Researcher: The target is the quinol monooxygenase YgiN from Bacillales: MLTIIAKMIAKEGKEEETFQVLKKLIKPTQEEDGNILYNLHRQPDNPKAFFFYEVWASEEAFQAHTQSEHILRYREKMSDLLDEREVYPLSKID

The starting design is a 63-residue minibinder: GLHFAWLDPDGVTRERWVPAEPEEYAAVIERVSEEIRRAWARRVRALGPRAKSRRLHLVVTVL

This is the structural model for those sequences.
């Protein structure tokens, strides 16, 4: 299993539009083969910061996700919405 | 605008979107790439043997 934390920093004044765009990714992603969890979070004291917490059955499932139609459409919007993005591939410790 | 993408020595994928007009591209690419290289080098030194990569692969795209 693969855990992903994706952090996005929205451009000044784009916080609400970014929220709406990111929210639309949730249902299509949860319907993908190999998605175990896909939750959107906001940082309470930083309205520009958004986090996806993701769990995938495999690296291959995650890579297929990055090539999905809904993700490719989102990538086209990133330059208008985001200042920064970081992707942390993690292994669960338990 | 300009898009910078790279992999840090600890395995984190990083991206930045920097607004720029075409006449600014060379200067912005030089400045931001140098900032990235310096930070990357500091992270390699801090990680020492734990660094997952010792080569910076930086991709810059004009948008």
């Amino acid at each position: 299993m693969l855990t992903i934390i994706a952090k996005m920093i929205a451009k000044e004044g784009k916080e609400e539009e970014t929220f709406q765009v990111l929210k639309k990714l949730i249902k299509p992603t949860q319907e993908e083969d190999g998605n175990i969890l896909y939750n959107l979070h906001r940082q309470p004291d930083n309205p520009k910061a958004f986090f996806f917490y993701e769990v995938w059955a495999s690296e291959e499932a995650f890579q297929a996700h990055t090539q999905s139609e809904h993700i490719l459409r989102y990538r086209e919007k990133m330059s208008d919405l985001l200042d920064e993005r970081e992707v942390y591939p993690l292994s669960k410790i338990d | 605008g300009l898009h910078f993408a790279w992999l840090d020595p600890d395995g984190v994928t990083r991206e930045r979107w920097v607004p720029a007009e075409p006449e600014e591209y060379a200067a912005v690419i030089e400045r931001v790439s140098e900032e990235i290289r310096r930070a990357w080098a500091r992270r390699v030194r801090a990680l020492g043997p734990r660094a997952k990569s010792r080569r910076l692969h930086l991709v810059v795209t004009v948008l």

How does it sit?

Modeller: All structures and outcomes here are predictions, untested by experiment. The binder's second strand runs along a target strand, with backbone hydrogen bonds from binder Thr13, Glu15 and Trp17 to target Val87, Arg85 and Asp83, respectively. Binder Val12 rests on target Tyr88, Arg14 forms a salt bridge with target Glu86, and Glu15 with target Arg75 and Arg85. Trp17 lies against target Met78, Ser79, Leu82, Glu84 and Arg85. This design is our initial reference, the best so far.

Researcher: Is E15L/R16K a gain, a loss or neutral for binding?

Modeller: A large predicted loss, with no reliable pose. Binder Arg16 only grazes the target, whereas Glu15 pairs with two target arginines. Leucine cannot offset their charge, which is the likelier cause.

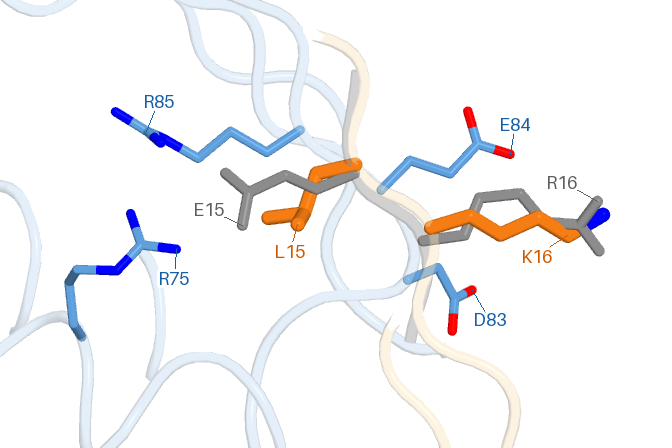
E15L/R16K overlaid on the earlier pose near target Arg75 and Arg85, with old side chains gray, new ones orange and target residues blue. The close-ups each come from a single predicted structure, whose polar contacts are dashed; the text goes by what most predictions agree on, which may be fewer bonds.

Researcher: Is R14K/W17M tighter or looser than the reference?

Modeller: Looser, by prediction. Binder Lys14 keeps the salt bridge to target Glu86, but Met17 loses tryptophan's contact with target Arg85. Binder Leu63 settles onto target Ser79, yet that may not make up for the broad indole ring.

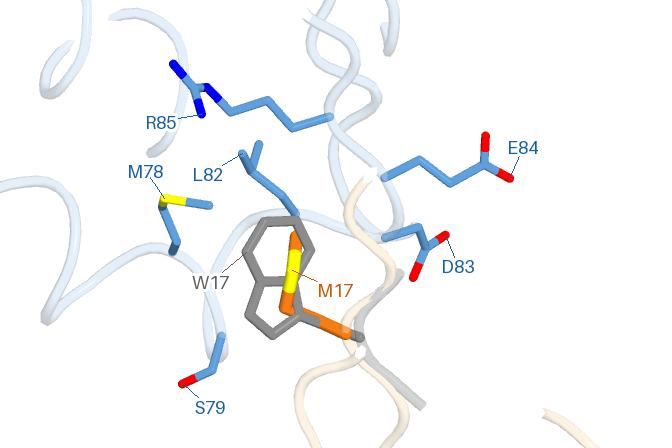
W17M among target Met78, Ser79, Leu82 and Arg85.

Researcher: Does D10N/T13S/L63Q bind more tightly?

Modeller: Yes, it is predicted to, and it becomes the reference. Binder Gln63, on the third strand, packs against target Ser79, which leucine only brushed; a polar amide may suit that small polar neighbour. Ser13 keeps the backbone bond, and loop position 10 has no lasting contact either way. The credit cannot be divided.

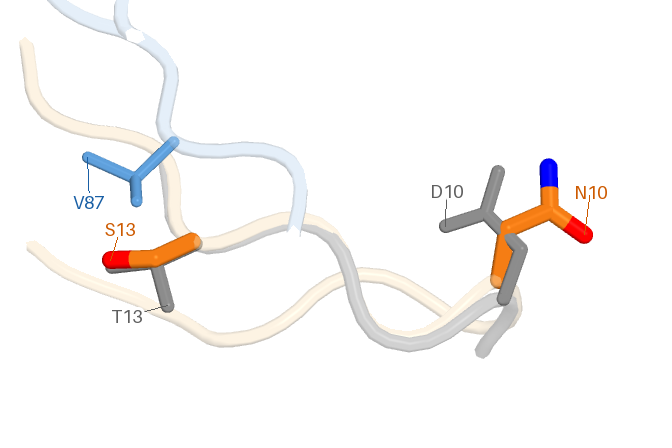
T13S and D10N, with target Val87.

Researcher: How would a binder carrying P19D/A39S fare?

Modeller: Likely better, so both substitutions carry forward. In a binder loop, Pro19 hardly reaches target Lys11, while Asp19 forms a salt bridge with it. That plausibly explains the gain, though helix position 39, away from the interface, could contribute.

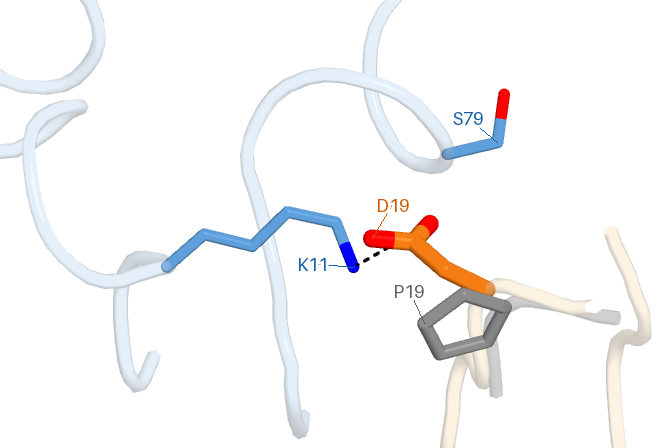
P19D near target Lys11 and Ser79.

Researcher: Gain, loss or neutral for R14Q/E15K?

Modeller: A large computed loss, and no dependable pose. Glutamine removes the charge that pairs with target Glu86, and lysine would put a positive charge beside target Arg75 and Arg85.

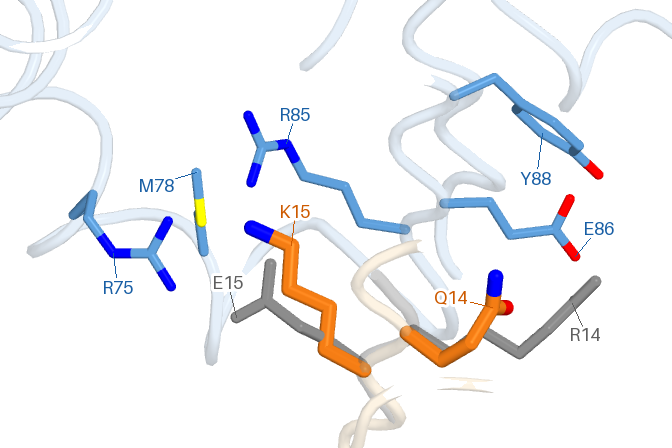
R14Q/E15K overlaid on the earlier pose near target Arg75, Arg85 and Glu86.

Researcher: Is S13N/R14H tighter or looser?

Modeller: Predicted looser. Binder Asn13 preserves the backbone bond. His14, shorter and mostly uncharged, still touches target Glu86 but forms no salt bridge, and binder Gln63 loses its packing on target Ser79. Either loss could matter.

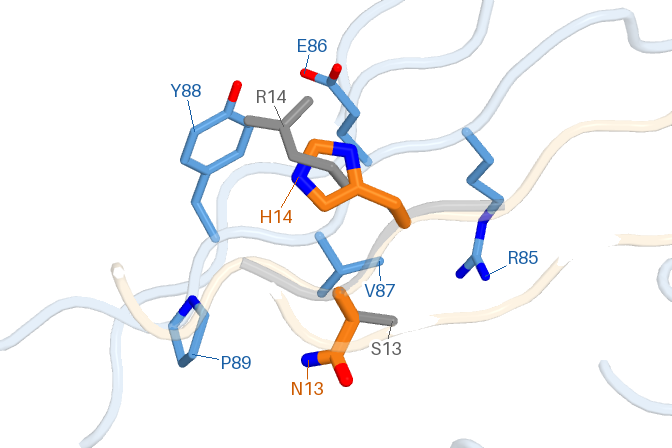
S13N/R14H beside target Glu86 and Val87.

Researcher: Does E15Q/D19E bind more tightly than the reference?

Modeller: No, far less tightly in the prediction. Binder Glu19 still pairs with target Lys11. Gln15 keeps the backbone bond and roughly glutamate's shape, but loses both arginine salt bridges, suggesting that the charge itself matters.

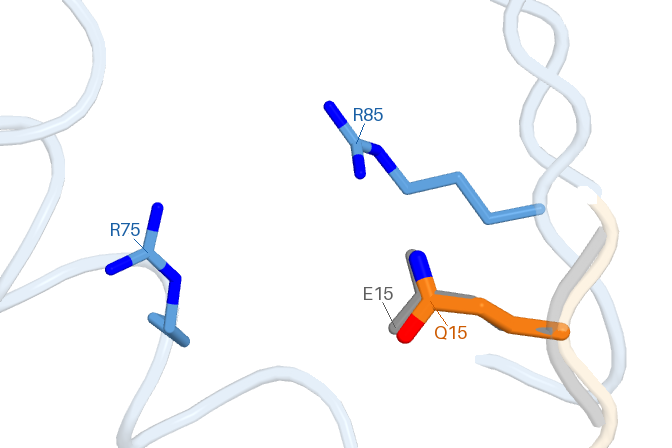
E15Q beside target Arg75 and Arg85.

Researcher: How would G11M/S13L/R16Y fare?

Modeller: Likely on par, so the reference stays. Binder Leu13 adds packing on target Val87 and Tyr16 on target Glu84, while Met11, like glycine, only skims target Val87 and Pro89. The added contacts bring no evident benefit.

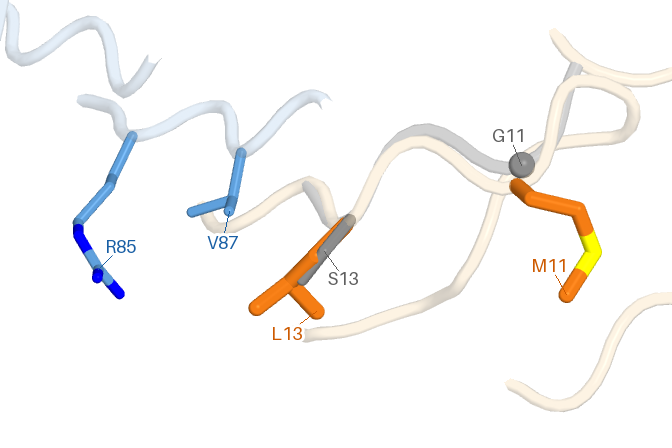
G11M and S13L, with target Arg85 and Val87.

Researcher: Is D19P/Q63L a gain, a loss or neutral?

Modeller: A predicted loss. Restoring these two starting residues removes the salt bridge to target Lys11 and loosens the contact with target Ser79. This supports the value of binder Asp19 and Gln63 together, without separating them.

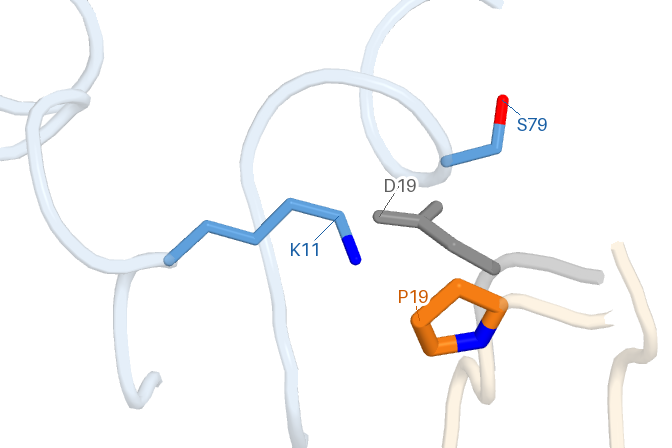
D19P near target Lys11 and Ser79.

Researcher: Tighter or looser with G11W/E15W/D19Y?

Modeller: Much looser as modelled, with no convincing placement. Aromatic rings replace both acids that pair with target Arg75, Arg85 and Lys11, and apparently cannot stand in for them. Bulk at binder position 11 may add to the problem.

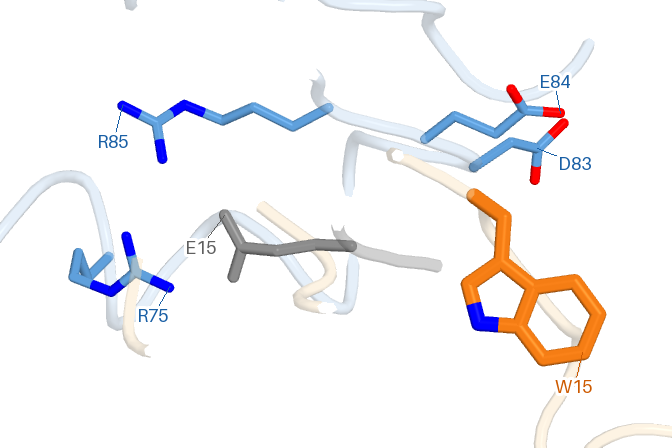
E15W overlaid on the earlier pose near target Arg75 and Arg85.

Researcher: Does V12Y/E15K bind more tightly?

Modeller: No, it is expected to bind far less tightly, and its pose is uncertain. Binder Lys15 would again face two like charges. Without a trustworthy pose, we cannot tell whether Tyr12 could take valine's place against target Tyr88.

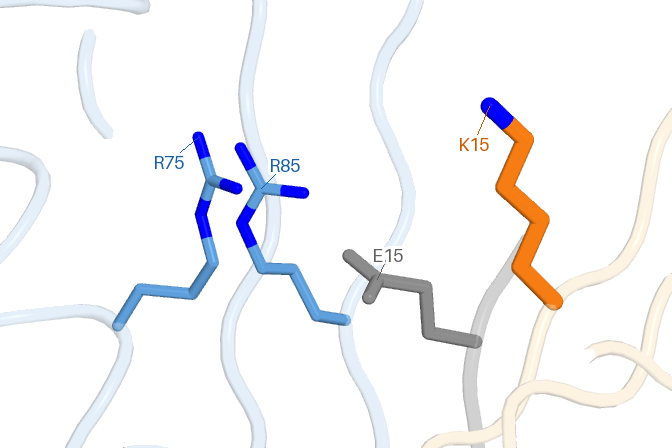
E15K with target Arg75 and Arg85.

Researcher: Were the binder to carry V12I/R14L/Q63T, how would it fare?

Modeller: Likely far worse. Binder Ile12 and Thr63 retain their contacts with target Tyr88 and Ser79. Leu14 lies against target Glu86 with no salt bridge, and a greasy side chain beside that acid is the leading suspect.

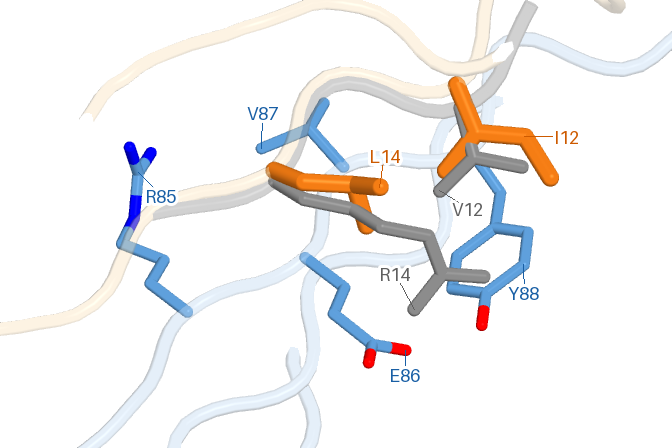
V12I and R14L beside target Glu86 and Tyr88.

Researcher: Gain, loss or neutral for S13R/E15W?

Modeller: A large predicted loss, without a credible pose. Binder position 13 has held its backbone bond with several side chains, so suspicion falls mainly on losing Glu15, though Arg13 also adds positive charge near a basic patch.

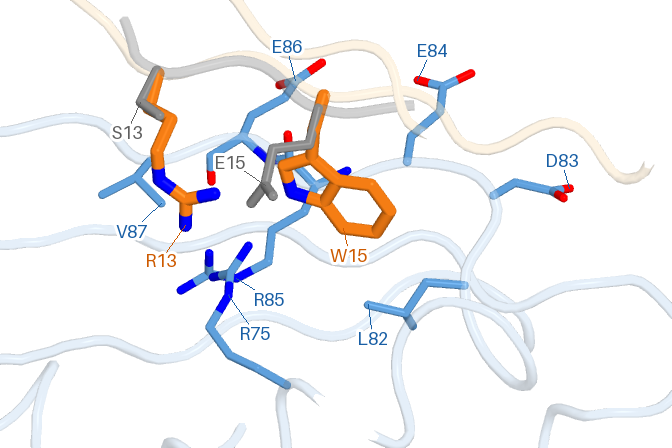
S13R/E15W overlaid on the earlier pose near target Arg75, Arg85 and Val87.

Researcher: Is E15G/Q63A tighter or looser?

Modeller: Far looser, by prediction. Binder Gly15 keeps the backbone bond to target Arg85 but has no side chain for salt bridges, and Ala63 scarcely reaches target Ser79. Strand pairing alone seems insufficient.

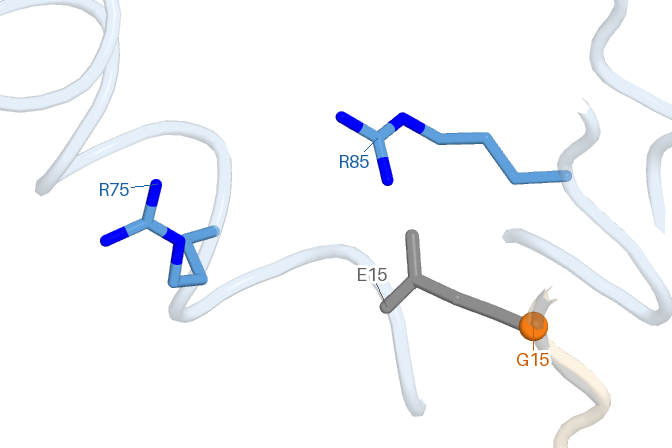
E15G beside target Arg75 and Arg85.

Researcher: Does E15A/R16I/Q63T bind more tightly?

Modeller: No, much less tightly as computed. Binder Thr63 still meets target Ser79, and Ile16 stays marginal, grazing target Asp83. Ala15 keeps only the backbone bond, again pointing to the missing salt bridges.

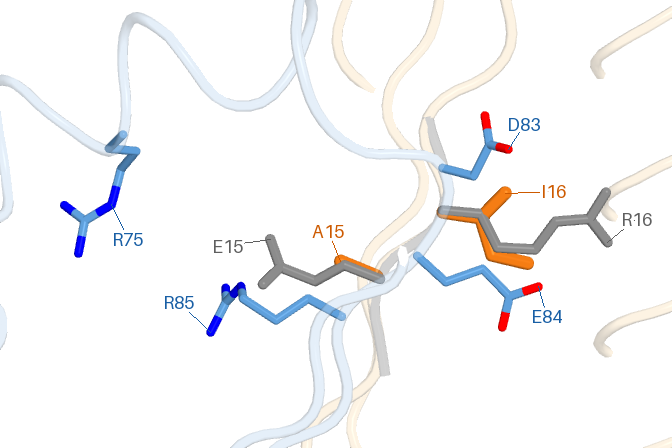
E15A and R16I near target Arg75, Asp83, Glu84 and Arg85.

Researcher: How would S33A/S53G fare?

Modeller: Likely better, and it becomes the reference. Neither binder position contacts the target steadily, before or after, so contacts do not explain this. Alanine suits the helix at 33 and glycine may ease the loop at 53, but that is conjecture.

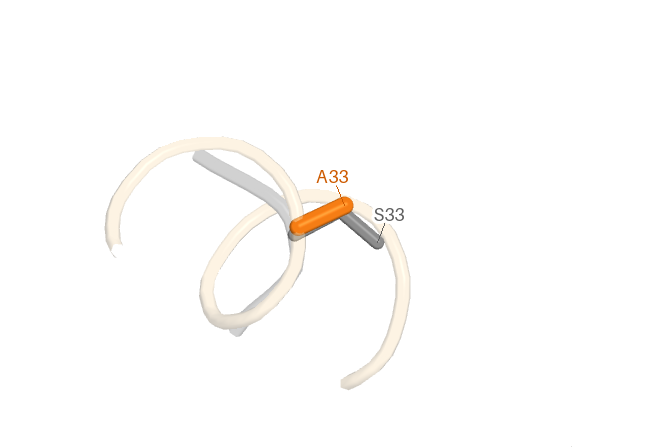
S33A, with no target residue close enough to draw.

Researcher: Is R14Q/E15R/Q63K a gain, a loss or neutral?

Modeller: A large predicted loss, with no reliable pose. Binder Gln14 gives up the charge facing target Glu86, while Arg15 would probably be repelled by the target's arginines. Lys63's part cannot be judged.

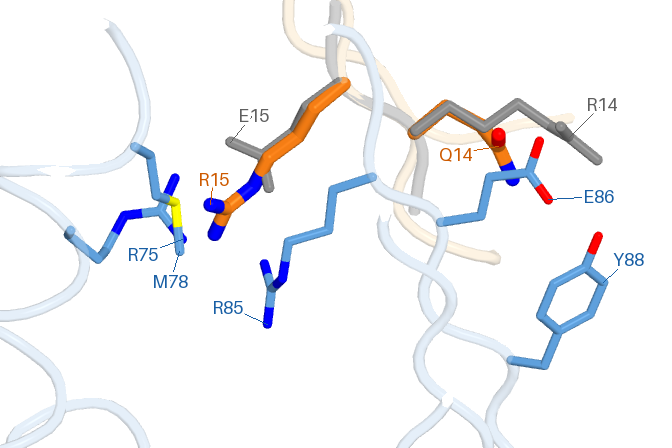
R14Q and E15R overlaid on the earlier pose near target Arg75, Arg85 and Glu86.

Researcher: Which design is best overall?

Modeller: The one from the S33A/S53G round, carrying D10N/T13S/P19D/S33A/A39S/S53G/L63Q. It is predicted to bind far better than the start, with a confidently modelled interface.

Its sequence is: GLHFAWLDPNGVSRERWVDAEPEEYAAVIERVAEEIRRSWARRVRALGPRAKGRRLHLVVTVQ

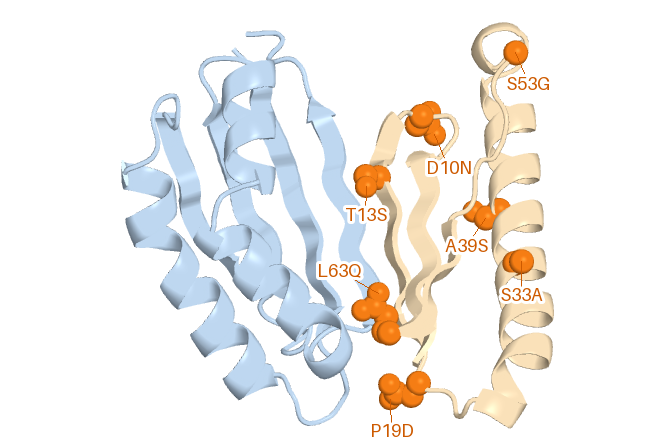
The whole final complex, with the target pale blue, the binder pale orange and side chains that differ from the start as orange spheres.

Researcher: What does this target want from a binder?

Modeller: The predictions favor a strand that pairs with the target's backbone from Asp83 to Val87 and complements the charges along it. The clearest preference is glutamate at binder position 15, facing target Arg75 and Arg85. Every variant replacing it fares far worse, although each has other substitutions too. Arginine is favored at 14, opposite target Glu86, and tryptophan at 17, against the patch around target Met78 and Leu82, though the evidence for tryptophan is one paired substitution.

At the edges, the best design has valine at 12 on target Tyr88, aspartate at 19 for target Lys11 and glutamine at 63 against target Ser79. Position 13 seems to contribute mainly its backbone, and extra bulk at 11, 13 and 16 together brings no predicted gain. The models argue against neutralizing or reversing the charges at 14 and 15, or trading the salt bridges for hydrophobic bulk.